The binder, a nanobody, covered a patch of strands and neighbouring loops on the molybdopterin synthase sulfur carrier subunit from Planctomycetota, where exposed hydrophobic side chains lay beside a basic stretch of strand. All binding outcomes here were computed from predicted structures, and neither was measured.

Target sequence: MSLPTITIELFGMPRARAGVRELVVSAATVGDALAEVIAKCPTLANVVNADGGLAPQYLLSLDGKRFVSDVSQPLQPGDRLLLLSSDAGG

Starting nanobody, numbered sequentially rather than by an antibody scheme: QVQLVESGGGLVQAGGSLRLSCAVSGRILRAYVFGWFRQAPGKEREFVATILWSPNSPLYADSVKGRFTISRDTAKNMVFLQMNSLKIEDTALYYCAVDSRFPDESFESEDAYDYWGQGTQVTVSS

Modelled complex:
Amino acid sequence: MSLPTITIELFGMPRARAGVRELVVSAATVGDALAEVIAKCPTLANVVNADGGLAPQYLLSLDGKRFVSDVSQPLQPGDRLLLLSSDAGG
Amino acid sequence: QVQLVESGGGLVQAGGSLRLSCAVSGRILRAYVFGWFRQAPGKEREFVATILWSPNSPLYADSVKGRFTISRDTAKNMVFLQMNSLKIEDTALYYCAVDSRFPDESFESEDAYDYWGQGTQVTVSS
Repeated sequence: MSLPTITIELFGMPRARAGVRELVVSAATVGDALAEVIAKCPTLANVVNADGGLAPQYLLSLDGKRFVSDVSQPLQPGDRLLLLSSDAGG
Repeated sequence: QVQLVESGGGLVQAGGSLRLSCAVSGRILRAYVFGWFRQAPGKEREFVATILWSPNSPLYADSVKGRFTISRDTAKNMVFLQMNSLKIEDTALYYCAVDSRFPDESFESEDAYDYWGQGTQVTVSS
């Protein structure tokens, strides 16, 4: 079975650091997708913290339909992960 | 304490338009997604629209796509629902909701939201 093709949309600070609006990666889980993002864009290395989890200054949304915090979350082909800054207003 | 106050409801003829507003007051540590839900008499409360606070990323129920537009004004801490081409079936009590906790729940689910307004009535007549 080939790994799912996943689109990572970048917003805010992630977009500024990467210099692109999106990345396409092959990954079976959220954690693997983040690792692929960092491999393609080392300026995003701070997206994961030392324990492998999502760093607290960032948020992930699966397809814009819910937030995802568990890096072991499985992915399916065509999934989109929105990588956001967590410093929303209010 | 966070408070959400909806306004802009009223009586409108089918085919007409209304704009709902939701004013957010109080201390919000983080407000990452806002939603509009509605409850018609004798029915369960249902999802209408949601929007991420940043970026501007809306999501709509199929029954309202193309007719309703959710938007927000981050400077004024306000969320809006522009409702066009209103149908009798849109008659309901409309609620504004906000998620400040990042639960692993669908934005279409009531369980994703931890603060709710009291609602504003929208009545569509033929």

At the start, target Phe67 was surrounded by binder Tyr32 and Val33 from CDR1, Leu52 from CDR2, and Phe102 and Phe107 from CDR3. Binder Phe107 lay along target Gly64 to Phe67 and made a backbone-to-backbone hydrogen bond with target Lys65, while binder Pro55 rested on target Phe11 and Leu84.

## Mutant 1

W53H+S54K+F107E was predicted to bind far worse than the starting design, which remained the current lead. No reliable pose emerged. In CDR2, Trp53 had touched target Ala88 and Ser54 had grazed target Leu84. Glutamate at binder position 107 probably could not replace the ring's packing, even beside basic target residues.

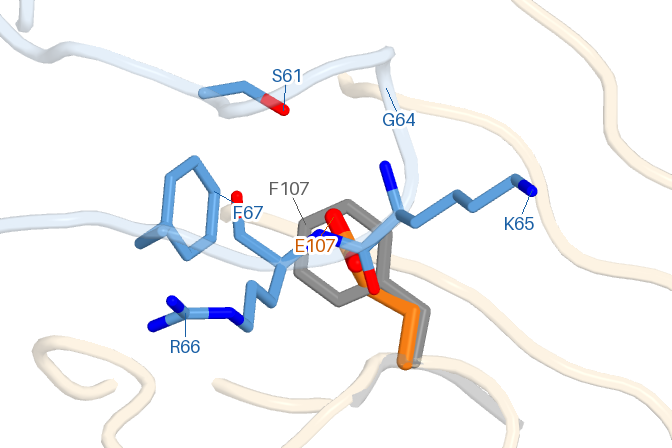
F107E overlaid on the earlier pose, with the old side chain gray, the new one orange, and target residues including Lys65, Arg66 and Phe67 blue. Each close-up shows one of several predicted models, with close polar atoms joined by dashes; only those that persist from model to model count as bonds in the text.

## Mutant 2

Y32E+P55L+L59I left predicted binding about the same and was not kept. Binder Glu32 still met target Phe67 but lost tyrosine's contacts with target Leu59 and Ser86, including a hydrogen bond. In CDR2, the aliphatic replacements preserved the packing: Leu55 on target Phe11 and Leu84, and Ile59 on target Lys65.

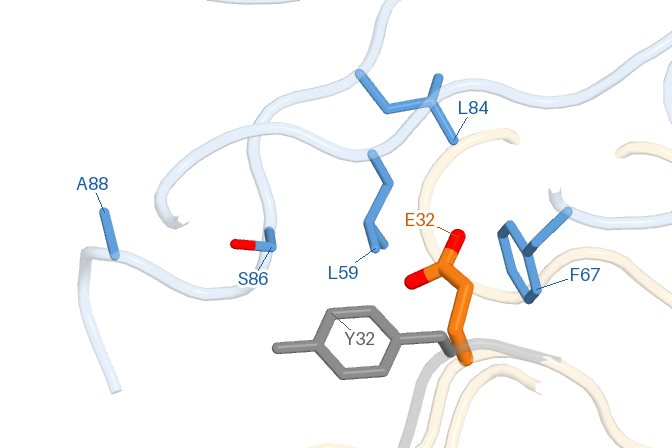
Y32E with target Leu59, Phe67 and Ser86.

## Mutant 3

With L52Y+W53V+L59K, predicted binding was much weaker. These CDR2 positions had contacted target Phe67, Ala88 and Lys65, respectively. The mutant could not be placed with confidence, so the effects of the added hydroxyl, lost ring and new charge remained unresolved.

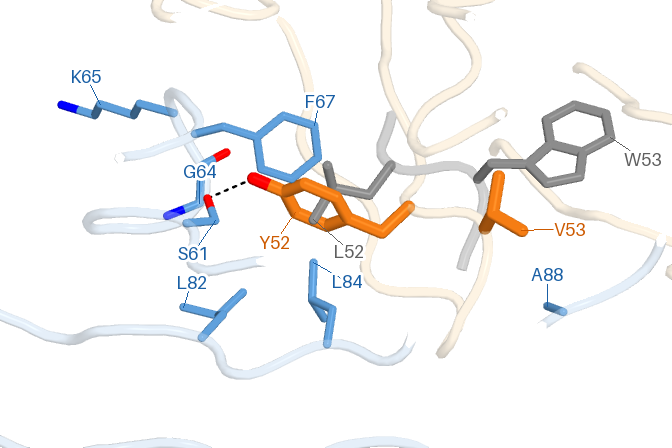
L52Y+W53V with target Lys65, Phe67 and Ala88.

## Mutant 4

P55I+F102I+S106P was predicted to bind far better and became the current lead. Like their predecessors, binder Ile55 packed against target Phe11 and Leu84, Ile102 met target Leu59 and Phe67, and Pro106 only brushed target Lys65 and Arg66. Binder Pro103 gained contact with target Phe67. Branched side chains may have fitted the hydrophobic patch more closely, and proline may have stiffened CDR3, but no mutation was tested alone.

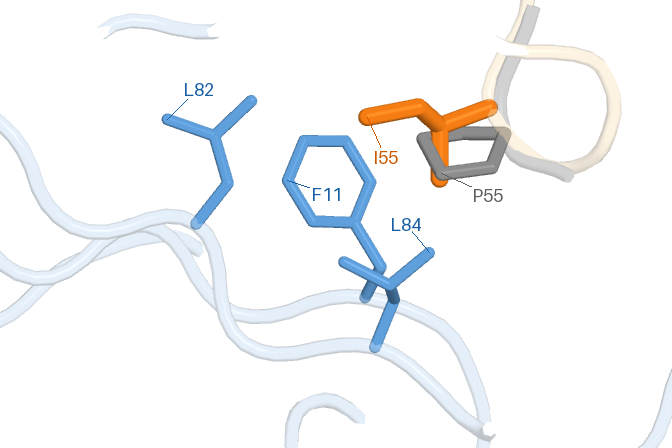
P55I with target Phe11, Leu82 and Leu84.

## Mutant 5

Predicted binding was weaker for L52M+P103N+F107W than for the current lead. Binder Met52 added target Leu84, Asn103 eased away from target Phe67, and Trp107 kept phenylalanine's contacts. Elsewhere, binder Arg30 reached target Asp87, but Tyr32 lost its packing on target Leu59, Phe67 and Ser86, suggesting a disturbed fit between the loops.

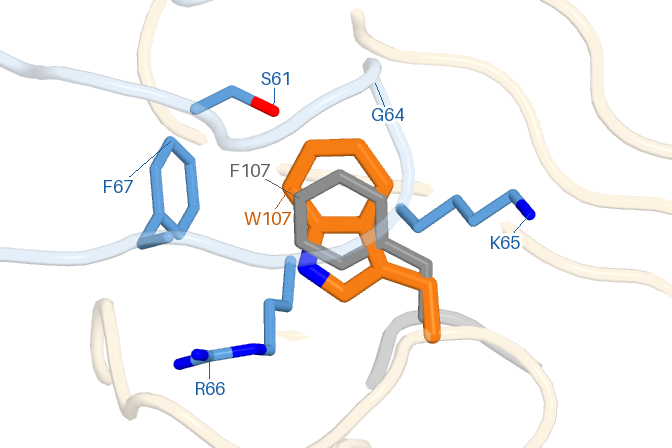
F107W with target Ser61 and Gly64 to Phe67.

## Mutant 6

L52Y+P103A+P106F was predicted to bind much worse and gave no dependable pose. Binder Leu52 and Pro103 had both leaned on target Phe67, with Pro106 at the rim. Removing two prolines may have loosened CDR3, and tyrosine's hydroxyl may have suited the hydrophobic patch poorly, consistent with mutant 3.

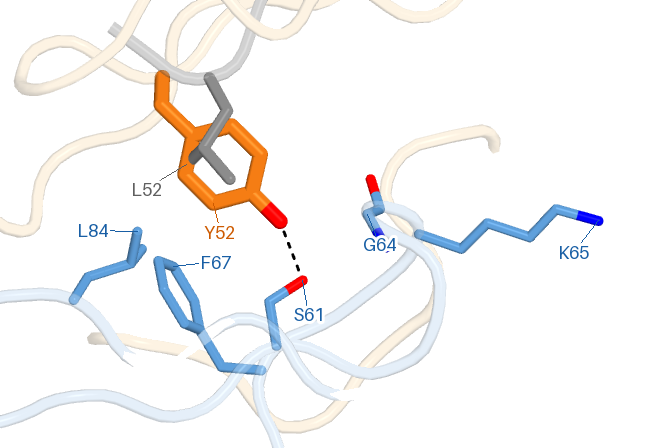
L52Y with target Ser61, Phe67 and Leu84.

## Mutant 7

For I55L+L59R+P103E, predicted binding was far weaker. The original residues had covered target Phe11, Leu84, Lys65 and Phe67, and no trustworthy pose showed what replaced those contacts. Glutamate beside the target's aromatic ring, or arginine beside its lysine, could have been costly in this combination.

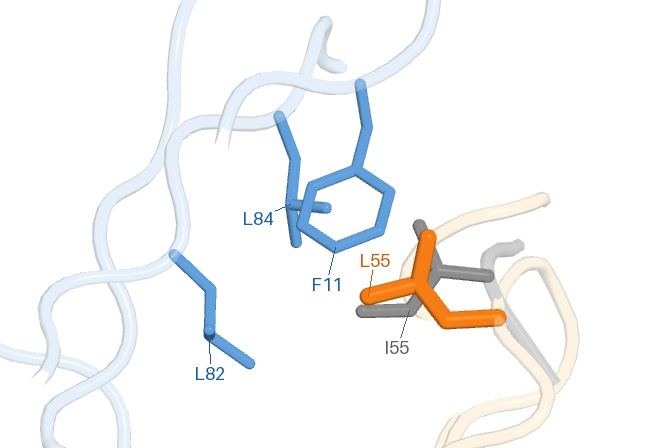
I55L with target Phe11, Leu82 and Leu84.

## Mutant 8

The CDR3 mutant E105Y+P106E+F107N was predicted to bind far worse, and its placement was uncertain. Binder Glu105 and Pro106 had only skimmed the target, so losing the broad packing of Phe107 along the strand seemed the likeliest cause.

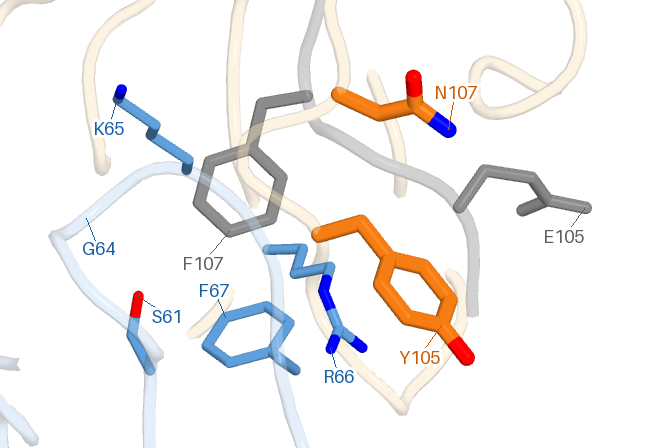
F107N+E105Y overlaid on the earlier pose, with target Lys65, Arg66 and Phe67.

## Mutant 9

Y32N+P103N+F107W made predicted binding much weaker. Binder Asn32 held none of tyrosine's contacts, and Asn103 hardly reached target Phe67. The pose shifted, bringing binder Leu29 and Arg30 against target Asp87. Binder Trp107 kept the strand contacts and added target Ser61, so touching more residues did not ensure a better prediction.

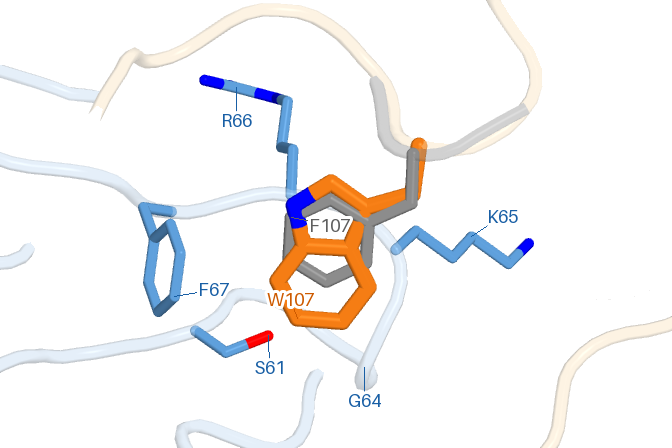
F107W with target Ser61, Lys65 and Phe67.

## Mutant 10

With S57R+D99N+P103N, predicted binding was stronger, and this mutant became the current lead. In CDR2, Ser57 had merely grazed target Leu82, whereas Arg57 packed against it and formed a salt bridge with target Glu9. Binder Asn99, like the aspartate, made no stable contact, and Asn103 loosened from target Phe67. Binder Leu52 gained target Leu84, while Tyr32 lost its packing on target Ser86. Arginine's long stem and charged tip offered a plausible explanation, though its effect was not isolated.

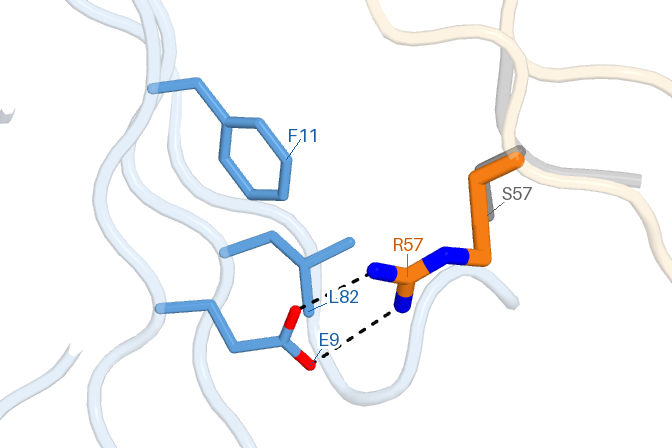
S57R with target Glu9, Phe11 and Leu82.

## Mutant 11

Y32L+I55L+F107L was predicted to bind far worse than the new lead. Binder Leu55 kept isoleucine's partners, but Leu32 lost target Leu59, and Leu107 retained only the packing and backbone bond with target Lys65. Binder Leu52 also left target Leu84, and Ile102 left target Phe67. Leucine probably covered too little of the strand at position 107.

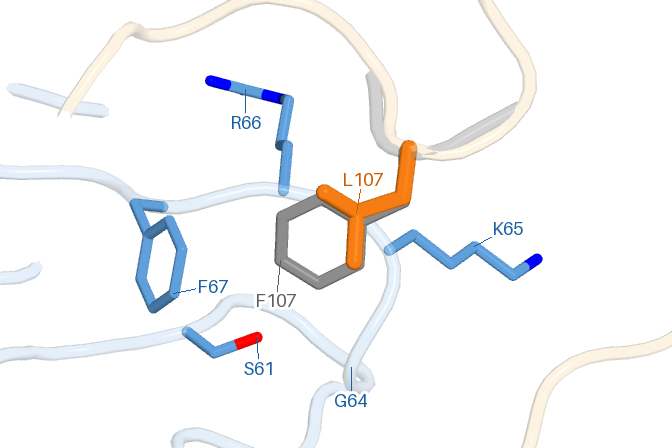
F107L with target Gly64 to Phe67.

## Mutant 12

Predicted binding was much weaker after L59P+P106V+F107A. Binder Pro59 added target Asp63, Val106 stayed peripheral, and Ala107 held only target Lys65. In a shifted pose, binder Ala31 replaced Tyr32 and Val33 on target Phe67, and binder Arg57 approached the like-charged target Arg80. The backbone bond at 107 survived but apparently was not enough.

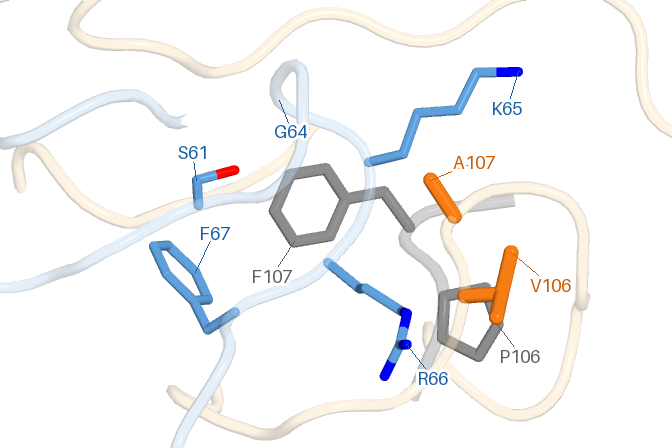
F107A+P106V with target Lys65, Arg66 and Phe67.

## Mutant 13

R30Y+Y32W+F107W was predicted to bind worse. Binder Arg30 had brushed target Gly89, whereas Tyr30 lay against target Ser85, Asp87 and Ala88. Binder Trp107 preserved the strand contacts, but Trp32 lost target Leu59 and Phe67, and Ile55 lost target Leu82. The larger rings may have been hard to accommodate.

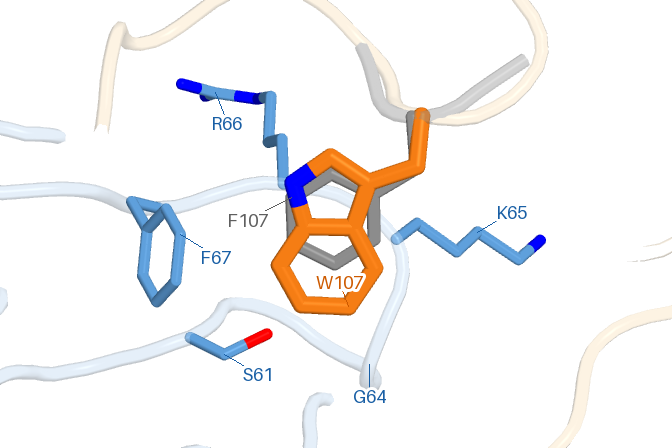
F107W with target Gly64, Lys65, Arg66 and Phe67.

## Mutant 14

L29S+L52M+P58T was predicted to bind about as well as the current lead, which was retained. Binder Ser29 gave up a faint contact with target Gly89, and position 58 still had no lasting contact. Binder Met52 covered target Phe67 and Leu84 as the similarly hydrophobic leucine had, although Ile55 lost target Leu82.

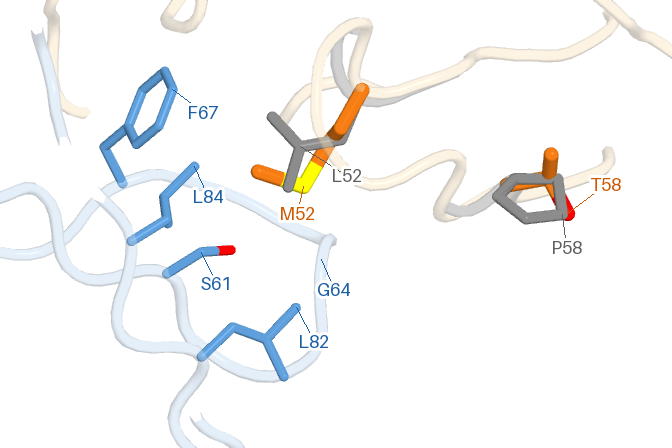
L52M+P58T with target Phe67, Leu82 and Leu84.

## Mutant 15

Y32S+R57Y+I102T left predicted binding essentially unchanged and was not carried forward. Binder Ser32 lost tyrosine's contacts, Thr102 kept only target Phe67, and Tyr57 gave up the salt bridge while packing against target Gly64 and Leu82. New contacts from binder Leu29 and Arg30 to target Ser85 through Asp87 may have compensated.

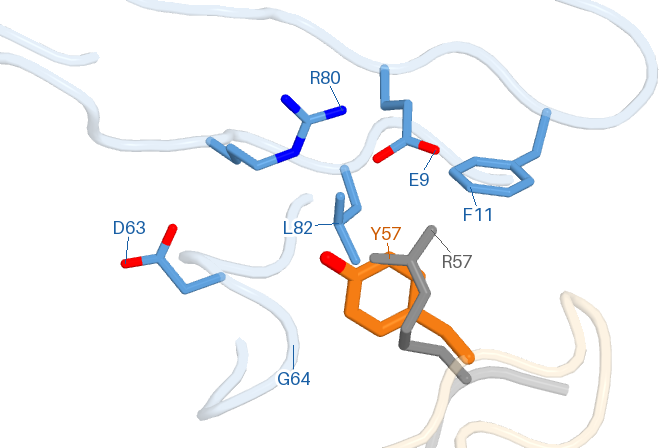
R57Y with target Glu9, Gly64 and Leu82.

## Mutant 16

L52F+L59R+E105L was predicted to bind neither better nor worse, so the lead stood. Binder Phe52 added target Ser61, Gly64 and Leu82, and Leu105 remained peripheral. Binder Arg59 formed a salt bridge with target Asp63 but sat near the positive target Lys65. That repulsion, with packing lost by binder Tyr32 and Ile55, may have offset the gains.

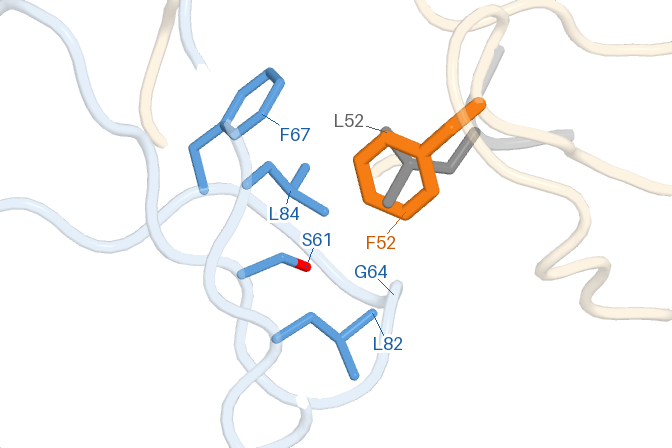
L52F with target Ser61, Gly64, Phe67, Leu82 and Leu84.

## Mutant 17

For I55W+D104A+F107W, predicted binding was far weaker. Binder Trp55 traded target Leu82 for Ser85, Ala104 stayed marginal, and Trp107 kept the strand contacts. Binder Tyr32 lost its packing, Leu52 left target Leu84, and Arg57 neared target Arg80. Two bulky indoles may have displaced their neighbours.

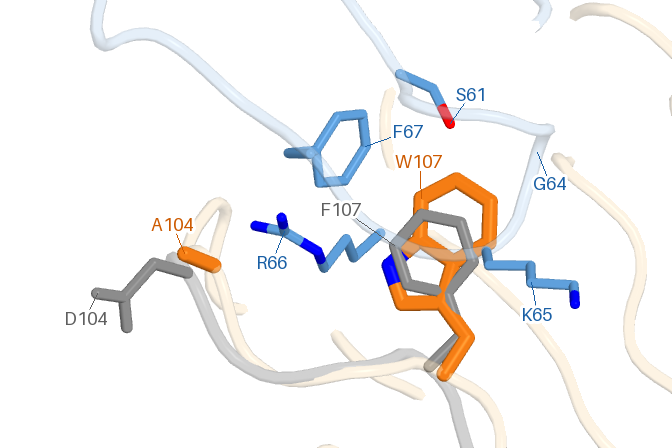
F107W+D104A with target Lys65, Arg66 and Phe67.

## Final design

The best design was mutant 10, carrying P55I+S57R+D99N+F102I+P103N+S106P. It was predicted to bind far better than the start, with a confidently modelled interface.

Final sequence: QVQLVESGGGLVQAGGSLRLSCAVSGRILRAYVFGWFRQAPGKEREFVATILWSINRPLYADSVKGRFTISRDTAKNMVFLQMNSLKIEDTALYYCAVNSRINDEPFESEDAYDYWGQGTQVTVSS

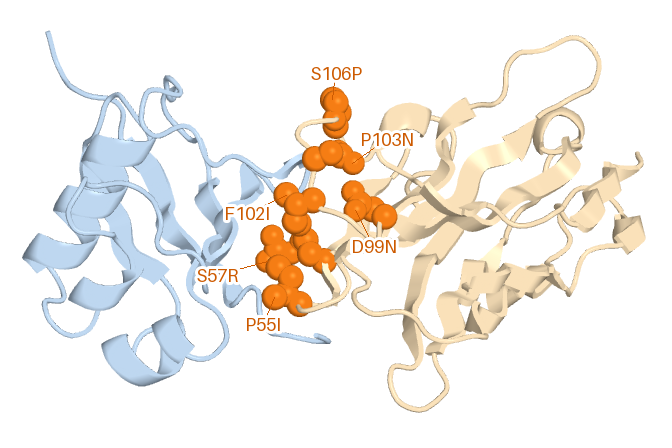
The final complex, with the target pale blue, the binder pale orange, and side chains that differ from the start as orange spheres.

The predictions favored hydrophobic cover of target Phe67, supplied by binder Tyr32, Val33, Leu52, Ile102 and Phe107. Phenylalanine at 107 was the most consistent preference, combining broad packing with a backbone bond to target Lys65. Every mutant that replaced it fared worse, even with tryptophan, although all carried other mutations.

On the adjoining patch, the predictions favored binder Ile55 over target Phe11, Leu82 and Leu84, and a long side chain at binder position 57. Arginine there reached target Glu9, though a mutant with tyrosine did about as well. Binder position 52 accepted leucine, methionine or phenylalanine, position 59 accepted leucine, isoleucine or arginine, and positions 32 and 102 tolerated smaller polar residues in some combinations. The choices the predictions argued against were replacing binder Phe107, placing tyrosine at 52, and adding tryptophan at 32 or 55 alongside one at 107.